# Designing an antibody against TusD

The target is sulfurtransferase complex subunit TusD from Alteromonadales.

Target sequence: MSTFIIQVNGSAYGDSAAFHALKFTEAAIQAGHSVLRVFFYQDGVFNSSSLGAPASDEFNLYRAWLDLADRHGLELVNCVSAALRRGMLSDAEAREQGLDHWNVAPTVVMGGLGELVTGLVKADRLVCF

Starting antibody Fv: VH: QVQLQESGPGLVKPSETLSLTCTVSGFKNNTPSWHWVRQAPGKGLEWLGVIDSLGDTRYNTPFTSRLTISVDTSKNQFSLKLSSVTAADTAVYYCARLLNTGFRHWGQGTLVTVSS VL: EIVLTQSPDFQSVTPKEKVTITCRASQSVESLLHWYQQKPDQSPKLLIKHINQLQSGIPSRFSGSGSGTDFTLTINSLEAEDAATYYCQQTNAYPFTFGQGTKLEIK

Folding the sequences together gives this model.
Amino acid sequence: MSTFIIQVNGSAYGDSAAFHALKFTEAAIQAGHSVLRVFFYQDGVFNSSSLGAPASDEFNLYRAWLDLADRHGLELVNCVSAALRRGMLSDAEAREQGLDHWNVAPTVVMGGLGELVTGLVKADRLVCF
Amino acid sequence: QVQLQESGPGLVKPSETLSLTCTVSGFKNNTPSWHWVRQAPGKGLEWLGVIDSLGDTRYNTPFTSRLTISVDTSKNQFSLKLSSVTAADTAVYYCARLLNTGFRHWGQGTLVTVSS
Amino acid sequence: EIVLTQSPDFQSVTPKEKVTITCRASQSVESLLHWYQQKPDQSPKLLIKHINQLQSGIPSRFSGSGSGTDFTLTINSLEAEDAATYYCQQTNAYPFTFGQGTKLEIK
Repeated sequence: MSTFIIQVNGSAYGDSAAFHALKFTEAAIQAGHSVLRVFFYQDGVFNSSSLGAPASDEFNLYRAWLDLADRHGLELVNCVSAALRRGMLSDAEAREQGLDHWNVAPTVVMGGLGELVTGLVKADRLVCF
Repeated sequence: QVQLQESGPGLVKPSETLSLTCTVSGFKNNTPSWHWVRQAPGKGLEWLGVIDSLGDTRYNTPFTSRLTISVDTSKNQFSLKLSSVTAADTAVYYCARLLNTGFRHWGQGTLVTVSS
Repeated sequence: EIVLTQSPDFQSVTPKEKVTITCRASQSVESLLHWYQQKPDQSPKLLIKHINQLQSGIPSRFSGSGSGTDFTLTINSLEAEDAATYYCQQTNAYPFTFGQGTKLEIK
């Protein structure tokens, strides 16, 4: 049994990296490993957007990440600066900007690189996609 | 399988502090967030607040001055303290594990009566 | 705060009939709308997540539909054990909120 941090840099669509990250995360948990958190960094923050419109034959990664987190108690964390620069806002960040709508579920933690670094102290492995 | 169990005094006097503990077991992975929900007799469900995996709390607006949620990760326990209680705080109190899909895991609930 | 309004508050229904319960949100909750069943002296039980995703162990006579602000829970052929109170809930914004509940009874 190993303890993992999964870092996702790849955008939700048009790139297979985020899909592979999702499948690796599920497989690691099913194999009895612990995943402390999934950290969306750089373009990976697009995985947290409810506003993506995938083609009918594409996998809905927003729903899939939330469902995986629900099944396994998995912590999903956005890099807050990467998210805000790319238009990924939760209710708190949207209201702070004077907006009345947002596209990130409240349960996706809006954190910083400190959350990644703190997790690396506790984890056996960092796997980046 | 995840199990949650509430514990604490069933009777609290007005103006005192209601204090409950939720004991959590059955996780194979990280602990995401912990919530409290209550239900006054014959009434609907009311979300009270949450503590997330970073220790940050969010409280429902009527409770921001009276509610404290905390966690002891070494014991897999989280707690609720509600100060300055009145008869309006009489309710069944549930702990629940949040998921983005609502609350799949609930404790059995514990009735707390606020009475002299 | 997002207010959820259910309709009806109460319904008395004949077994085998179709039951429809509505939930209207004061603003969009996108897909983060869930349905619960609660029987007397029991904890709520999650029936449907994300509008229409039926939970494991829940009979297929239950279904959900809707989008944005208007949502529906349907029981296509009511059984006696379905007598309960039903709640919708949103998790799109803090504070999380529930509808006021719909109590179903069997005639």

Every structure and every shift in binding described here is predicted, not measured.

## The light-chain loops and the heavy-chain fringe

What happens with L:L32→F in CDR-L1? (H: and L: mark the antibody's sequentially numbered chains; target residues have no prefix.)

Prediction: Affinity is expected to be lower. The leucine rests against A105, while the phenylalanine candidate cannot be placed reliably on the target. The ring may fit poorly here.

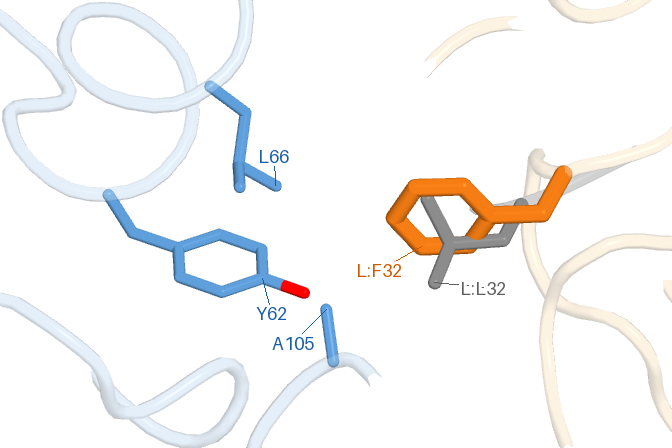
L:L32→F near target Y62, L66 and A105, with the old side chain gray, the new one orange and target residues blue. Each close-up shows one of several predicted models, with close polar atoms joined by dashes; the discussion ignores those that don't recur across predictions.

What about L:A93→Y in CDR-L3?

Prediction: The effect is strongly negative. Alanine lies against W102, and tyrosine leaves the binding arrangement uncertain, suggesting little spare room.

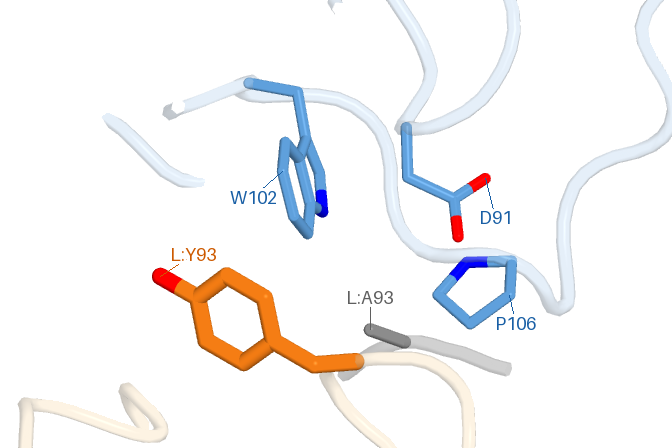
L:A93→Y beside target D91, W102 and P106.

How does H:N29→H in CDR-H1 fare together with L:L32→Y?

Prediction: This candidate badly underperforms in silico. H:N29 only grazes S34, V35 and H72, whereas L:L32 meets A105. No dependable complex emerges, and neither change can be blamed alone.

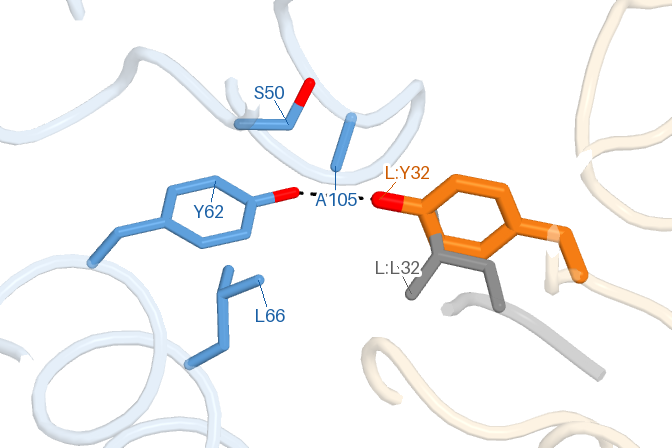
L:L32→Y with target S50, Y62, L66 and A105.

What does H:R97→Y do in CDR-H3?

Prediction: Computed affinity is about the same, so the parent sequence stays. Arginine brushes D70, H72 and G73; tyrosine holds no lasting contact. Elsewhere, L:K49 gains a salt bridge to D70 while H:P32 leaves G73, perhaps an even trade.

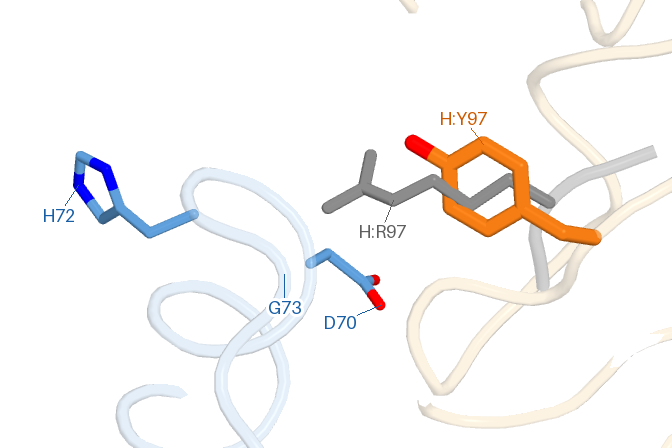
H:R97→Y near target D70, H72 and G73.

And L:L32→I, an exchange of isomers?

Prediction: A much weaker binder is expected. Leucine's packing against A105 gives way to an unresolved complex. Since the isomers match in size and phenylalanine also underperforms, shape probably matters here.

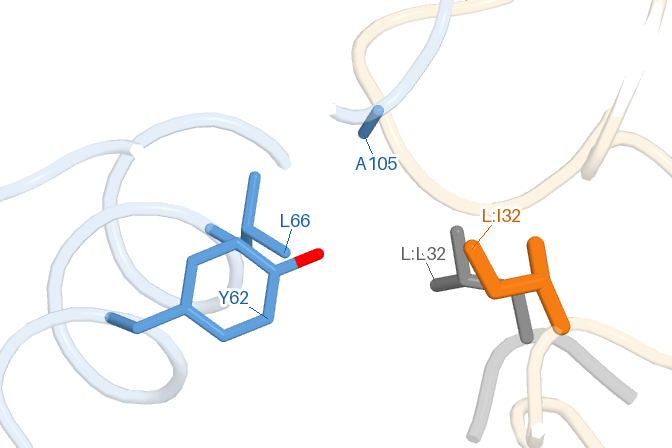
L:L32→I beside target Y62, L66 and A105.

What follows from pairing L:Y94→K with L:F96→I in CDR-L3?

Prediction: Modelled affinity is far lower. Both original rings lean on P106, and the L:Y94 backbone hydrogen-bonds to D91. Losing aromatic packing against proline could be costly, but the candidate yields no trustworthy structure to check.

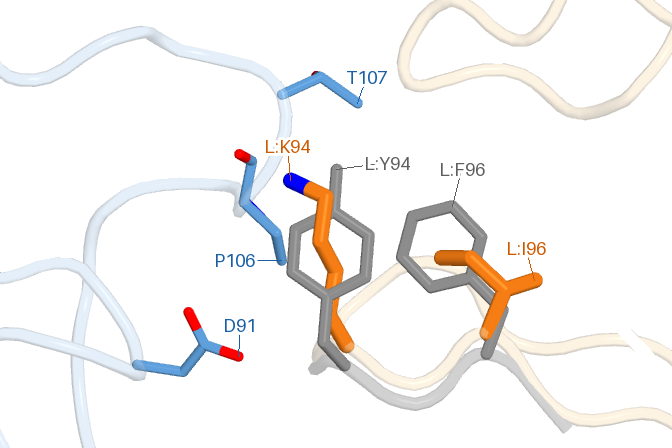
L:Y94→K and L:F96→I with target D91, P106 and T107.

What if the only change is L:Y94→F?

Prediction: It is expected to hurt greatly. Phenylalanine retains the ring that meets P106 and the backbone that bonds to D91, yet the antibody's placement becomes uncertain. The hydroxyl seems important for reasons these contacts do not reveal.

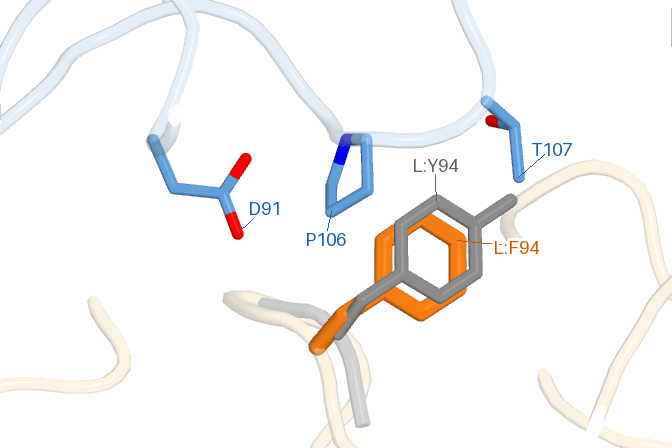
L:Y94→F near target D91, P106 and T107.

How does CDR-L2 respond to L:N52→F?

Prediction: The effect is negative. Asparagine skims R63, and phenylalanine gives no well-defined complex. A large hydrophobic group may be ill suited to this polar edge.

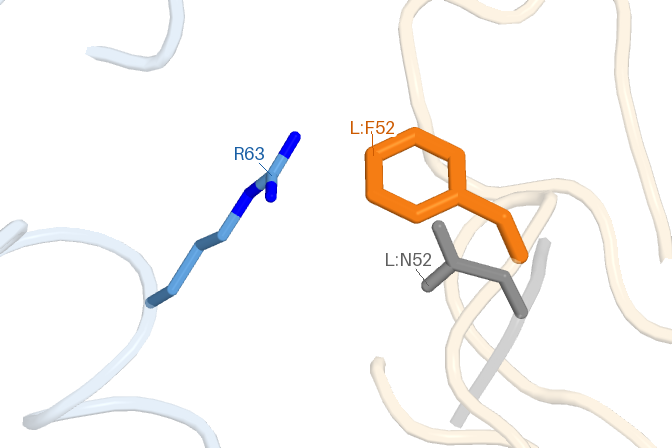
L:N52→F beside target R63.

## CDR-H2 and the loops facing the target's R63–D70 helix

What comes of H:D52→Q in CDR-H2?

Prediction: This candidate outperforms in silico and becomes the parent sequence. Aspartate has no stable partner on the target, while glutamine just reaches P106; L:H50 stops packing against R63. These contacts explain little, though shedding a negative charge may suit a site containing E75 and E115.

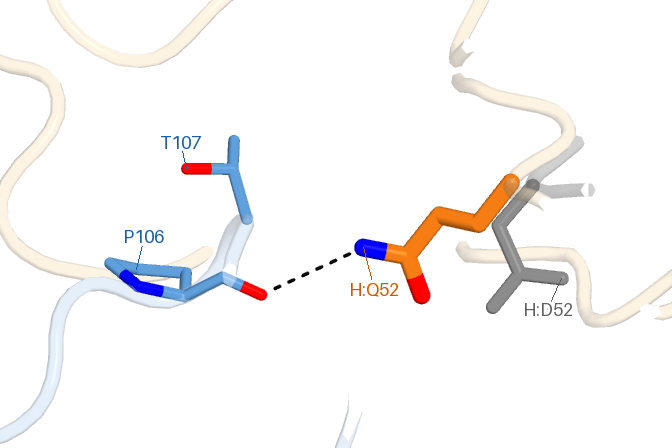
H:D52→Q with target P106 and T107.

Where does H:T101→S in CDR-H3 lead?

Prediction: The effect is neutral, and threonine stays. Serine keeps the backbone and side-chain hydrogen bonds to D70 but loses the packing there, while L:N92 settles against W102. The methyl group appears dispensable.

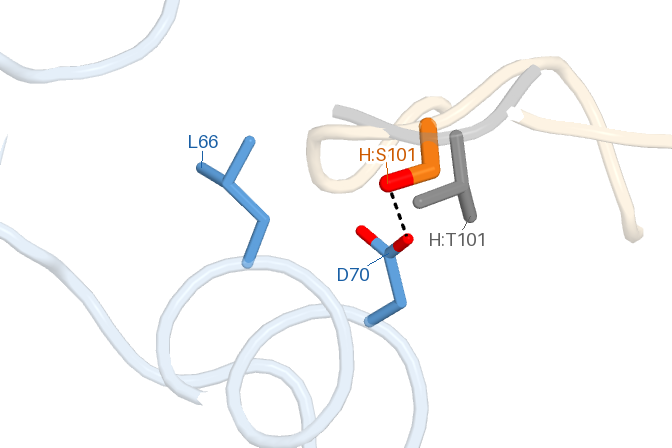
H:T101→S near target L66 and D70.

What about H:D56→R in CDR-H2 combined with L:Q53→T in CDR-L2?

Prediction: A stronger binder is expected, and both changes carry forward. H:D56 makes no persistent contact, but arginine, long and positive, forms a salt bridge with E115. L:Q53 hardly reaches R63, whereas threonine hydrogen-bonds to it. Either change, or both, could account for the gain.

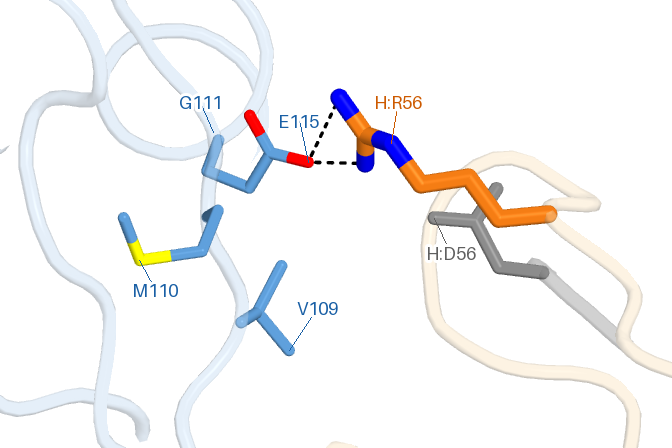
H:D56→R with target V109, M110, G111 and E115.

## CDR-H3 and the surrounding rim

How does H:R97→H compare with the parent sequence?

Prediction: Modelled affinity hardly moves, so arginine remains. Its glancing contact with G73 disappears, and H:L98 comes away from T107. With tyrosine also neutral, this position seems to contribute little directly.

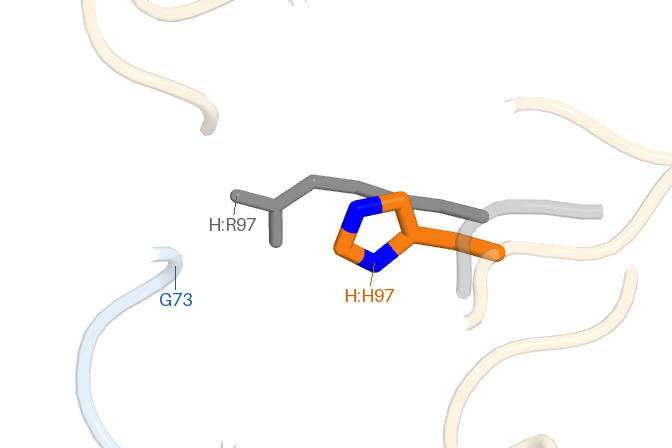
H:R97→H beside target G73.

Further along the loop, what does H:L99→R do?

Prediction: The effect is strongly negative. Leucine lies across D70 and G73. Arginine keeps only the D70 packing and forms no salt bridge, while H:T101 loses a hydrogen bond to D70. The longer, charged side chain probably disturbs the loop's fit, so a nearby opposite charge is not enough.

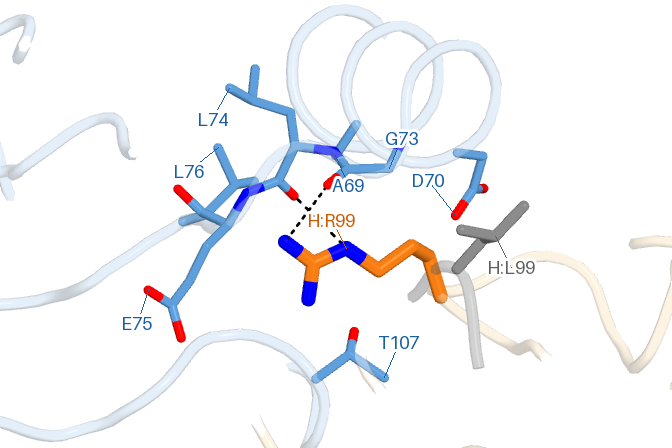
H:L99→R among target residues including D70, G73 and T107.

What happens when CDR-L1 takes L:S31→P?

Prediction: The change is expected to hurt. Serine has no regular contact, and proline adds packing against R63. However, L:E30 loses its hydrogen bond to S50, and L:K49 its salt bridge to D70. Proline's rigid backbone may shift how the light chain sits.

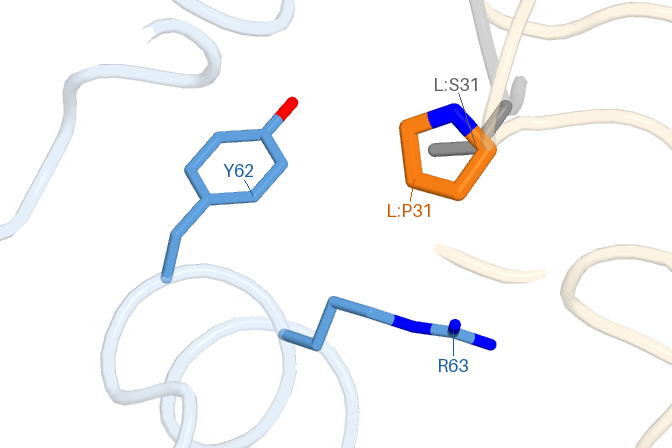
L:S31→P near target Y62 and R63.

And H:N100→H, in the middle of CDR-H3?

Prediction: Computed affinity is higher, and histidine joins the parent sequence. Like asparagine, it touches L66 and hydrogen-bonds to D70 and T107, but it also nestles against A69, L76 and V108. Filling this pocket apparently outweighs losing a backbone bond to T107 and some packing by H:L98 and H:T101.

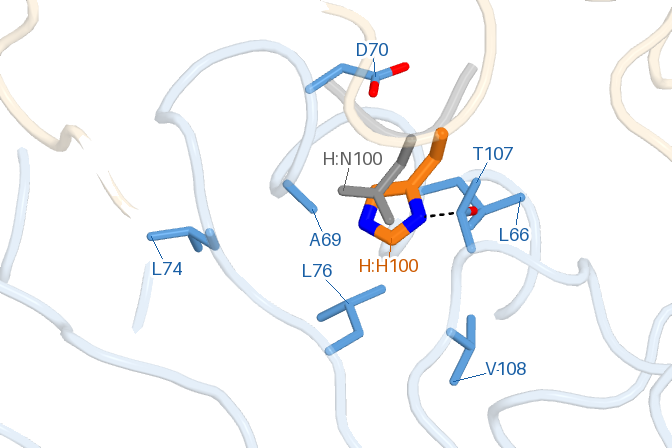
H:N100→H among target L66, A69, D70, L74, L76, T107 and V108.

What does a negative charge do in CDR-L2, through L:N52→E?

Prediction: The candidate ties in silico and is not kept. A faint contact with R63 becomes a salt bridge, but the L:H50 backbone loses its hydrogen bond to that same arginine. The two may cancel.

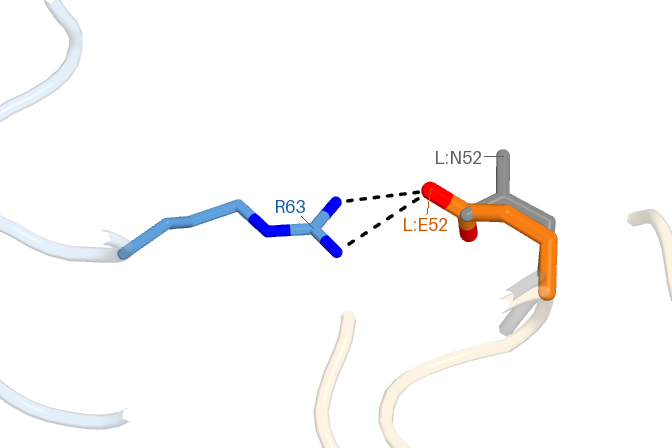
L:N52→E beside target R63.

How does H:T31→G in CDR-H1 fare alongside H:H100→N?

Prediction: A weaker binder is expected, so the parent sequence stands. Threonine's packing against E75 fades with glycine, and asparagine gives up A69, L76 and V108. Elsewhere, H:N29 loses its bond to the V35 backbone, H:T101 regains packing against D70, and L:F96 moves from T107 to P106. The result fits histidine's earlier advantage, though glycine's share is unknown.

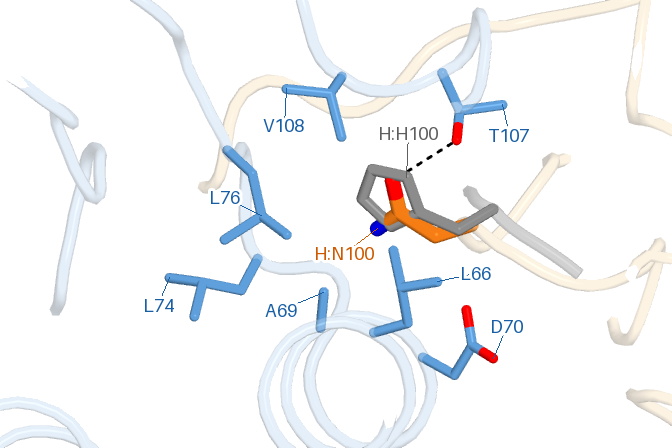
H:H100→N among target L66, A69, D70, L74, L76, T107 and V108.

## The whole interface

The best design carries H:D52→Q, H:D56→R, H:N100→H and L:Q53→T. Its predicted affinity is far higher than the starting antibody's, and its interface is modelled with confidence.

Final sequence: VH: QVQLQESGPGLVKPSETLSLTCTVSGFKNNTPSWHWVRQAPGKGLEWLGVIQSLGRTRYNTPFTSRLTISVDTSKNQFSLKLSSVTAADTAVYYCARLLHTGFRHWGQGTLVTVSS VL: EIVLTQSPDFQSVTPKEKVTITCRASQSVESLLHWYQQKPDQSPKLLIKHINTLQSGIPSRFSGSGSGTDFTLTINSLEAEDAATYYCQQTNAYPFTFGQGTKLEIK

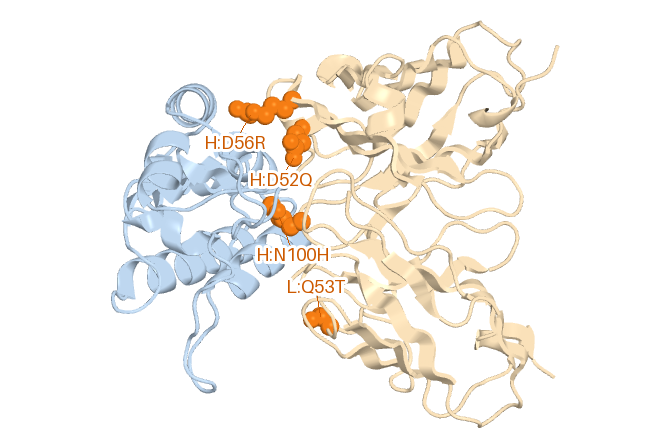
The final complex, with the target pale blue, the antibody pale orange and side chains that differ from the start as orange spheres.

So what does TusD want from a binder? In CDR-H3, the predictions favor leucine at H:99 against D70 and G73, and a hydrogen-bonding ring at H:100 between L66, L76 and T107. Either threonine or serine at H:101 supplies a hydroxyl for D70. In CDR-H2, they favor neutral glutamine over aspartate at H:52. A positive side chain at H:56 facing E115 and a small hydrogen-bonding one at L:53 facing R63 are supported as a pair.

In the light chain, the predictions favor keeping L:L32 against A105, the small L:A93 against W102, and L:Y94, hydroxyl included, against P106. They discourage aromatic or β-branched replacements at L:32, bulky rings at L:52 and L:93, proline at L:31 and arginine at H:99.